# Antibody Fv variants against H-NS

The target is the DNA-binding protein H-NS from Alphaproteobacteria, possibly a single domain of it.

Target sequence (residues cited without a prefix): MNLDKMNKAELLELQKKVGAAVKNYDDRIRAEAQNKLEAMAKEMGFSLADFTGGKKGKATSAAPKYVHPENPGKTWSGRGRQPQWFKDAIDSGKKPEDLAI

Starting Fv (heavy chain H: and light chain L:, each numbered sequentially): VH: QVQLQESGPGLVKPSQTLSLTCTVSGYSVASGHFWNWIRQHPGKGLEWIGYIAKTGSTTYNPSLKSRVTISRDTSKNQFSLKLSSVTAADTAVYYCARLAPPGSYWGQGTLVTVSS VL: DVVMTQSPLSLPVTLGQPASISCRSSQSLLDEDGNLGLEWFQQRPGQSPRLLIYGGSNRASGVPDRFSGSGSGTDFTLKISRVEAEDVGVYYCYQLLNKPHTFGQGTKLEIK

The two are predicted to dock like this:
Amino acid sequence: MNLDKMNKAELLELQKKVGAAVKNYDDRIRAEAQNKLEAMAKEMGFSLADFTGGKKGKATSAAPKYVHPENPGKTWSGRGRQPQWFKDAIDSGKKPEDLAI
Amino acid sequence: QVQLQESGPGLVKPSQTLSLTCTVSGYSVASGHFWNWIRQHPGKGLEWIGYIAKTGSTTYNPSLKSRVTISRDTSKNQFSLKLSSVTAADTAVYYCARLAPPGSYWGQGTLVTVSS
Amino acid sequence: DVVMTQSPLSLPVTLGQPASISCRSSQSLLDEDGNLGLEWFQQRPGQSPRLLIYGGSNRASGVPDRFSGSGSGTDFTLKISRVEAEDVGVYYCYQLLNKPHTFGQGTKLEIK
Repeated sequence: MNLDKMNKAELLELQKKVGAAVKNYDDRIRAEAQNKLEAMAKEMGFSLADFTGGKKGKATSAAPKYVHPENPGKTWSGRGRQPQWFKDAIDSGKKPEDLAI
Repeated sequence: QVQLQESGPGLVKPSQTLSLTCTVSGYSVASGHFWNWIRQHPGKGLEWIGYIAKTGSTTYNPSLKSRVTISRDTSKNQFSLKLSSVTAADTAVYYCARLAPPGSYWGQGTLVTVSS
Repeated sequence: DVVMTQSPLSLPVTLGQPASISCRSSQSLLDEDGNLGLEWFQQRPGQSPRLLIYGGSNRASGVPDRFSGSGSGTDFTLKISRVEAEDVGVYYCYQLLNKPHTFGQGTKLEIK
């Protein structure tokens, strides 16, 4: 790749693509590491949550309870931090049951 | 318990409007968040057509442009698809679906053939 | 549009052996809250599709534990630890974070 032959617009587009690629790389590596750790814990009779969330009870992959009113790809289990879309819906006058799956 | 069933004509002439209805039992259409239409061309994969949200807002695949209308009739517990100006390229199996993790509910599919 | 690319498109597998299907999206499917807008569907011959995996890795209701999903961002994998005769069919990845929602081309799994 020869950066010296690219104009400024091409360089800016490349920078944007590289930034997205770096973000996706980190996400992939984190998921792979978690999968390996979970597999190791399972072989020993535990889940990874047994080591990370003991004070507040076990961490679970809780089933989705609420869905974004305009985006089916965004859900929330009702546990942990409220998504901003949930707060926004409540602030606009919706009730939690209006968002329940 | 929740069941969806497509109904409508299986044969539609070119330039006419394809009209399908999904009848829902075991669950209220008014309570559901996203009511989808999805189609599958012969020997090919799945194509998302669009949905109507619980809010009443609709979202459509832009590949179908303004030819699509999705609506609901909560008094009949139904939602519907209209696809205008059909051609042979619109021949497909049409599914209605409620896609609500951790589950999904699909109709059995209805073949619509567009032919003179 | 977000392009979903599956590999392989045809997957002959010996009964009892593992199977792995890859899906790559042209954009990240990770939202700001850490959710993945990626699902896997199974369509057995002559049947309607059924949800196998949602949120990238969560098994849908009634799905056997031999099915698992993994991945991040743009690269996703569906695994079947031991293929059974009932697993014959076409498998689709599907993204619902961005509009329009899009499916992969499908992977036809067959017993060889």

All structures and effects described here come from computation, not from experiment.

## 1. Positions H:55 and L:96

The first variant combines T to D at position H:55 with L to I at position L:96, and is predicted to bind more weakly than the starting sequence. In CDR-H2, H:T55 hydrogen bonds to target E70, whereas aspartate makes no steady contact and may be repelled by that acid. In CDR-L3, isoleucine keeps the leucine's contact with G73 but loses P72.

The pose shifts, and H:S57 loses its bond to E70, H:H33 its bond to the L99 backbone, and L:D33 its contact with P83. Either edit could be responsible, and neither is kept.

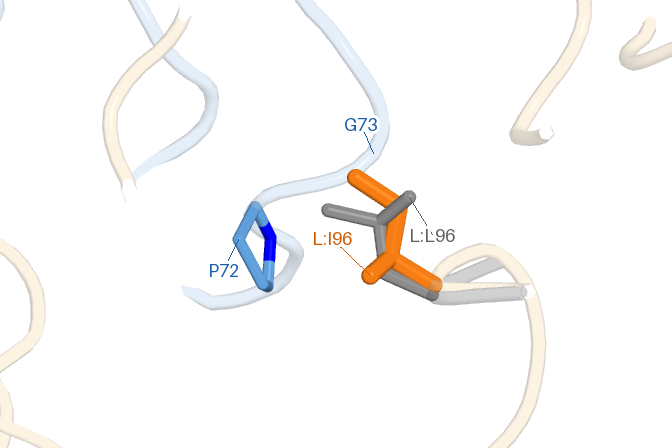
L to I at position L:96 beside target P72 and G73, with the old binder overlaid on the new pose, the old side chain gray, the new one orange and target residues blue. These views use one predicted model apiece and draw its polar contacts as dashes; the text goes by what most predictions agree on, which may be fewer bonds.

## 2. Position H:103

With G to F at position H:103, predicted affinity increases. The CDR-H3 glycine has no steady contact, while phenylalanine rests against I101, the last residue of the target sequence. Covering this hydrophobic side chain probably explains the gain, which comes despite a shifted pose and the loss of the bond from H:H33 to the L99 backbone. This variant becomes the parent sequence.

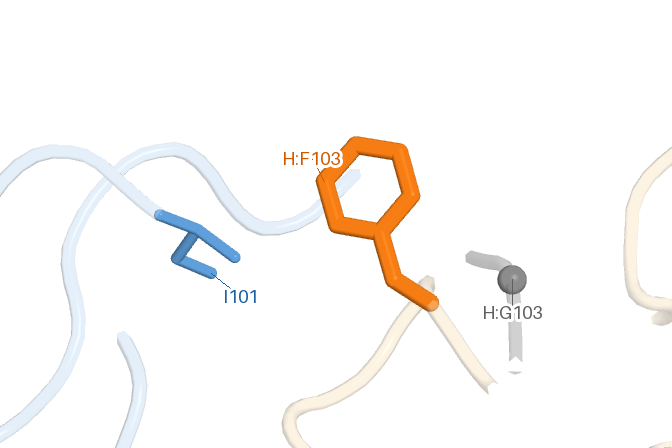
G to F at position H:103 beside target I101, with the old binder overlaid on the new pose.

## 3. Positions H:103 and L:96

F to E at position H:103, together with L to G at position L:96, gives a large predicted loss. Glutamate, a poor partner for a hydrocarbon side chain, gives up the contact with I101. Glycine preserves the parent's backbone hydrogen bond with G73 but no longer packs against P72 and G73, although L:L97 now reaches G73. Both edits remove nonpolar contact, so the cost may well be shared. The parent sequence stands.

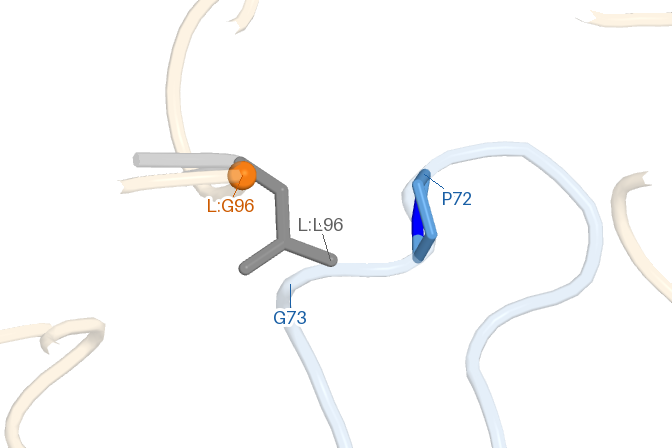
L to G at position L:96, with target P72 and G73.

## 4. Positions L:33 and L:96

Pairing D to T at position L:33 with L to P at position L:96 is predicted to be deleterious. In CDR-L1, threonine touches P83 as aspartate does. Proline retains the leucine's contacts with P72 and G73, including the backbone bond, and L:L97 gains G73. The contacts do not explain the loss, and both edits are dropped.

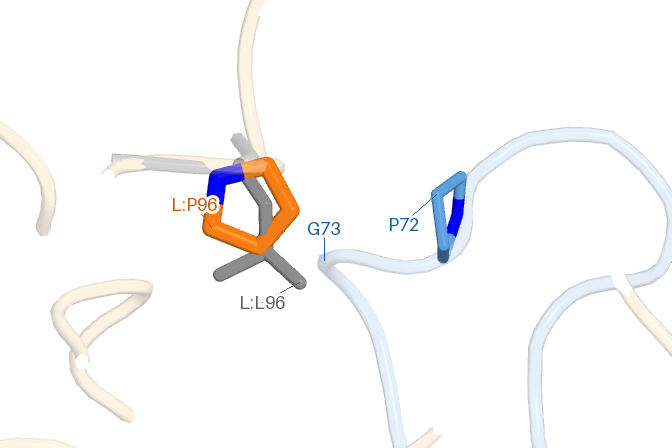
L to P at position L:96, with target P72 and G73.

## 5. Position H:104

S to A at position H:104 is predicted to be neutral. Neither side chain makes steady contact from this CDR-H3 position, so the hydroxyl seems dispensable. The parent sequence keeps serine.

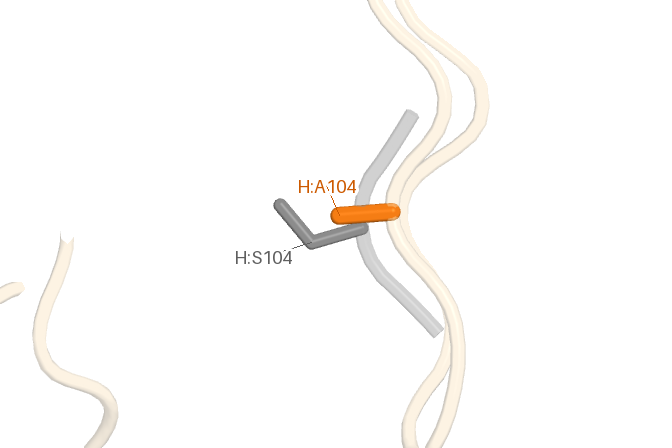
S to A at position H:104, with no target residue close enough to be drawn.

## 6. Position L:35

After N to D at position L:35, predicted affinity decreases sharply. The CDR-L1 asparagine hydrogen bonds to the T75 backbone, but aspartate has no steady contact. It is similar in size, yet cannot donate a hydrogen bond and adds charge to an already acidic loop.

As the pose shifts, L:D31 and L:D33 form salt bridges with K74. Meanwhile H:F103 leaves I101, L:D33 leaves P83, and L:L96 loses its backbone bond with G73. The amide appears to help seat the whole Fv, and it stays.

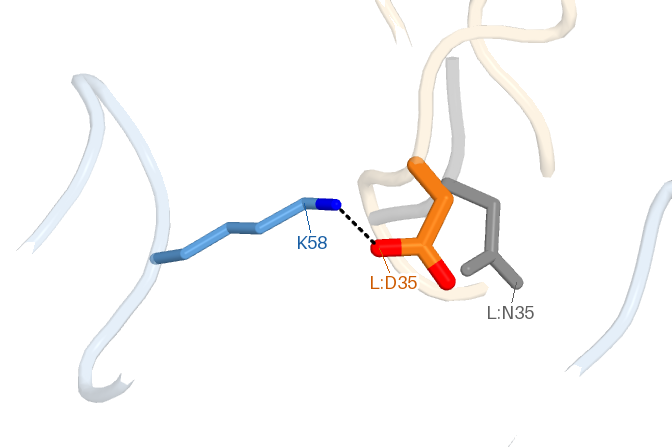
N to D at position L:35 near target K58, with the old binder overlaid on the new pose.

## 7. Positions H:57 and L:54

For S to F at position H:57 plus Y to W at position L:54, the predicted effect is negative. Phenylalanine lies against E70 but cannot reproduce the CDR-H2 serine's hydrogen bond, and H:T55 loses its bond to E70 too. In the light-chain framework, tryptophan contacts P64 just as tyrosine does. Depriving the E70 carboxylate of polar partners is a plausible cause, though neither edit is isolated. The parent sequence is unchanged.

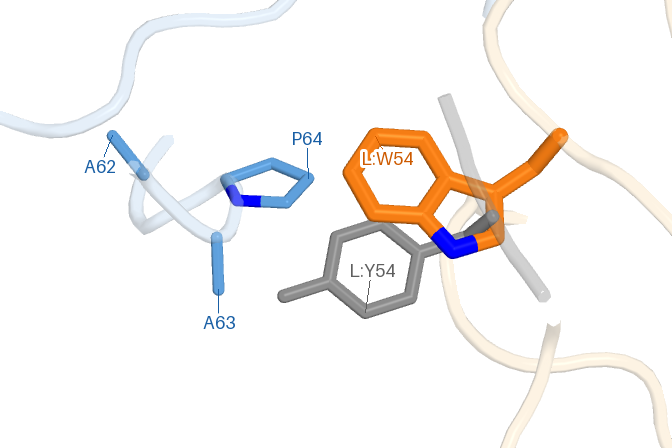
Y to W at position L:54, with target A62, A63 and P64.

## 8. Positions H:33 and L:35

A variant with H to Q at position H:33 and N to Y at position L:35 is predicted to bind more weakly. In CDR-H1, glutamine keeps the histidine's contact with V67 and its bonds to the D98 and A100 backbone, but trades L99 for I101. Tyrosine gives up the bond to the T75 backbone and meets P64 instead, and the pose shifts. The result fits a role for L:N35, although the glutamine may contribute. Neither edit is carried forward.

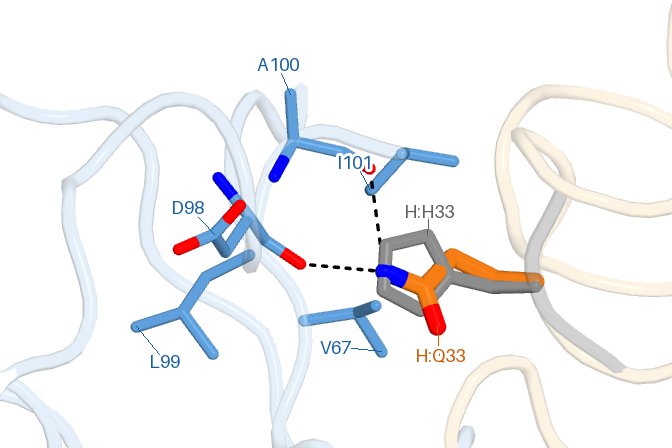
H to Q at position H:33 among target V67, D98, L99, A100 and I101, with the old binder overlaid on the new pose.

## 9. Positions H:100 and L:97

A to V at position H:100 and L to I at position L:97 together give a predicted gain. The CDR-H3 alanine only grazes I101, while the larger valine fits against both V67 and I101. In CDR-L3, isoleucine keeps the backbone bond to N71 and contacts G73 in place of K74. K74 in turn gains a salt bridge from L:D31 and packing from L:N35.

Fuller hydrophobic packing and better engagement of K74 could each help. Both edits enter the parent sequence.

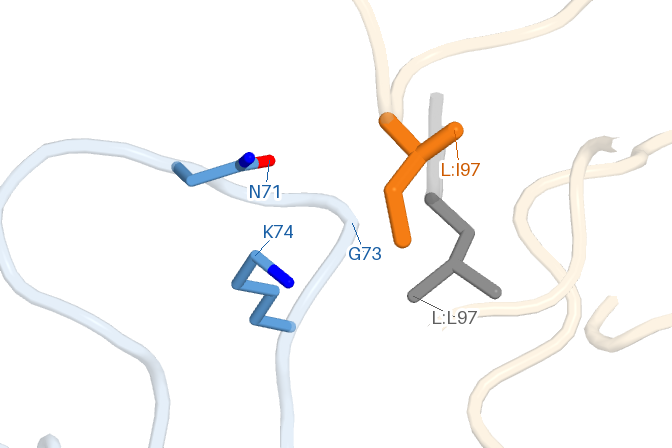
L to I at position L:97, with target N71, G73 and K74.

## 10. Position H:55

T to P at position H:55 leaves predicted affinity about the same. The hydrogen bond to E70 gives way to packing against P69. That bond is evidently replaceable, which suggests that variant 1 suffers from something more, such as the added charge or the edit at L:96. Threonine is retained.

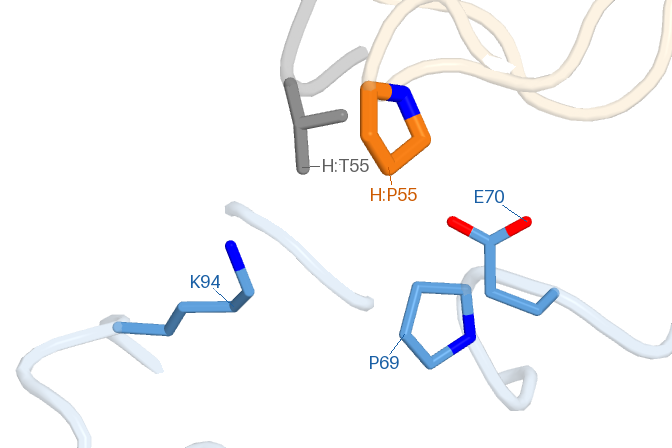
T to P at position H:55, with target P69, E70 and K94.

## 11. Positions H:51 and L:97

Y to L at position H:51, combined with I to F at position L:97, has a strongly negative predicted effect. In the parent sequence, H:Y51 of CDR-H2 bonds to the E70 backbone and touches P72, while L:I97 meets N71 and G73 on the same target loop. The variant cannot be placed reliably, so its contacts are unknown. The lost tyrosine or crowding by phenylalanine might be the cause, and both edits are set aside.

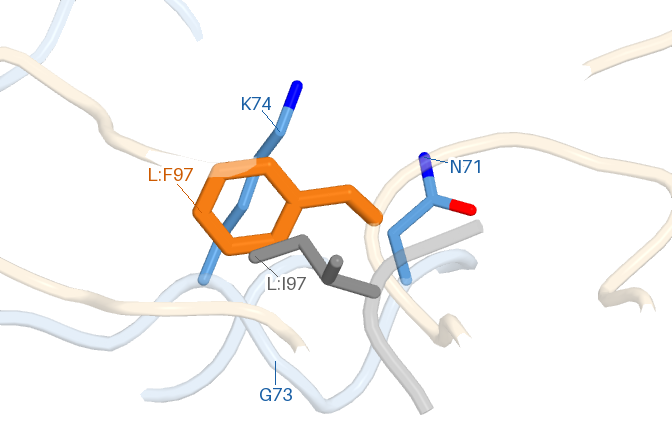
I to F at position L:97, with target N71, G73 and K74.

## 12. Position L:33

With D to L at position L:33, the predicted effect is neutral. Leucine keeps P83 and adds W76, and in the shifted pose L:E32 reaches P83 and Q84, bonding to the Q84 backbone. However, K74 loses its salt bridges with L:D31 and L:E32 and its contact with L:N35. The gains and losses appear to cancel, and aspartate remains.

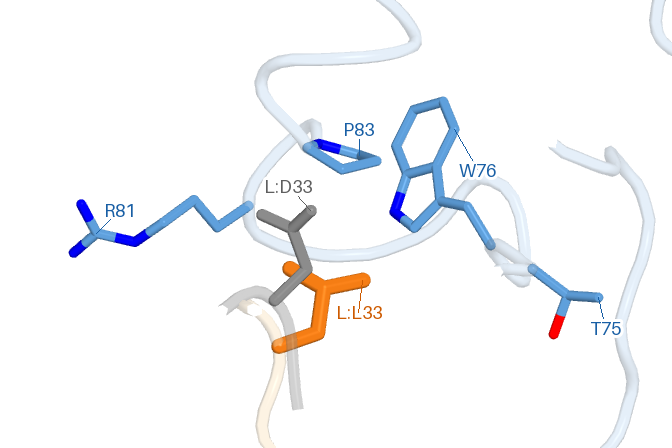
D to L at position L:33 near target T75, W76, R81 and P83, with the old binder overlaid on the new pose.

## 13. Positions H:98 and H:104

R to Y at position H:98, with S to A at position H:104, is predicted to be beneficial. Arginine, at the base of CDR-H3, only brushes I101, and neither new residue has a steady contact. The pose shifts, with H:H33 gaining packing against A100 and losing its bond to the D98 backbone.

Since the alanine alone is neutral in variant 5, on an earlier parent, tyrosine is the likelier source. It may reshape CDR-H3, but the contacts offer no clear explanation. Both edits join the parent sequence.

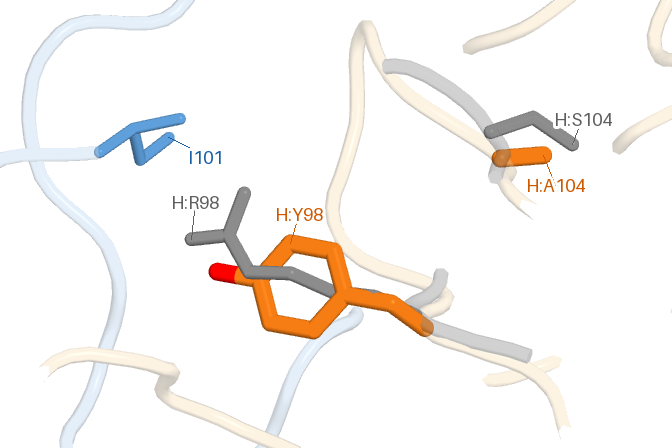
R to Y at position H:98 and S to A at position H:104, with target I101.

## 14. Position H:54

Predicted affinity decreases with K to Y at position H:54. The CDR-H2 lysine bonds to the backbone of D98, in an acidic helical stretch that should suit a positive charge. Tyrosine merely packs against P69 and D98. In the shifted pose, H:H33 regains the D98 backbone but loses L99 and A100. The ring seems a poor substitute for the charged donor, so lysine stays.

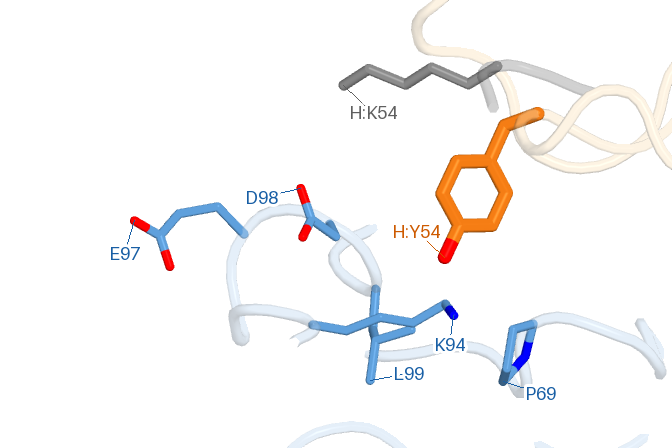
K to Y at position H:54, with target P69, K94, E97, D98 and L99.

## 15. Positions H:31 and H:51

S to N at position H:31 alongside Y to L at position H:51 is predicted to be neutral. Position H:31, in CDR-H1, has no steady contact before or after. Leucine loses the tyrosine's hold on the E70 backbone and P72, and the pose shifts. Tolerance of this loss points toward the phenylalanine at L:97 as the problem in variant 11, though the backgrounds differ. The parent sequence is retained.

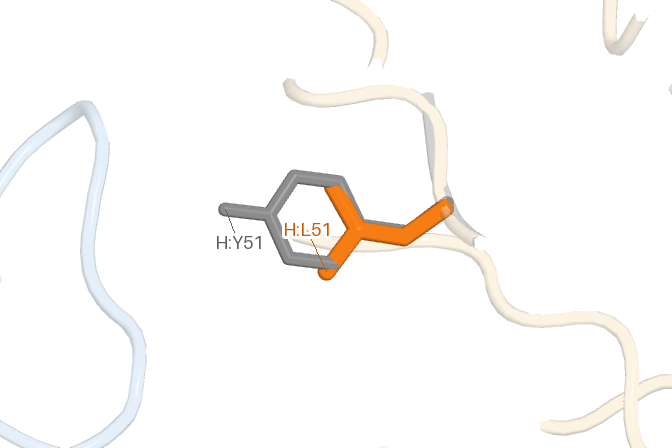
Y to L at position H:51, with the old binder overlaid on the new pose and no target residue close enough to be drawn.

## The resulting design

Variant 13 is the best overall, with a confidently modelled interface and a large predicted gain over the start. It carries H:Y98, H:V100, H:F103, H:A104 and L:I97.

Final sequence: VH: QVQLQESGPGLVKPSQTLSLTCTVSGYSVASGHFWNWIRQHPGKGLEWIGYIAKTGSTTYNPSLKSRVTISRDTSKNQFSLKLSSVTAADTAVYYCAYLVPPFAYWGQGTLVTVSS VL: DVVMTQSPLSLPVTLGQPASISCRSSQSLLDEDGNLGLEWFQQRPGQSPRLLIYGGSNRASGVPDRFSGSGSGTDFTLKISRVEAEDVGVYYCYQLINKPHTFGQGTKLEIK

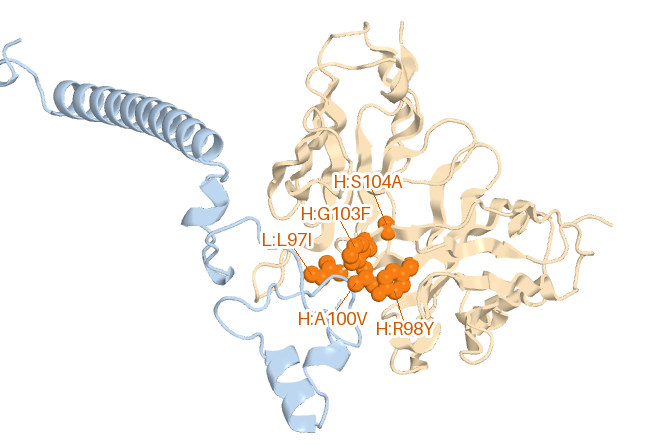
The whole final complex, with the target pale blue, the binder pale orange and side chains that differ from the start as orange spheres.

## What this target wants

The predictions favor hydrophobic cover for V67 and I101. H:F103 has the clearest support, while H:V100 and the apparently indirect H:Y98 come from paired edits. Nearby, H:H33 holds V67, L99 and A100, and lysine is favored over tyrosine at H:54, against the D98 backbone.

The loop from P69 to T75 is the other main surface. It takes nonpolar packing from H:F34, L:L96, L:I97 and L:H101, and a backbone bond from L:K99. The models favor a neutral amide at L:35 for T75, and place hydroxyls at H:55 and H:57 beside E70 and acids at L:31 and L:32 beside K74. Positions H:55, L:33 and H:104, and probably H:31 and H:51, allow some substitution at little predicted cost.

The predictions argue most clearly against aspartate at L:35. With less certainty, because the edits are paired, they also disfavor acids at H:55 or H:103, aromatic rings at H:57, L:35 or L:97, and replacing L:L96.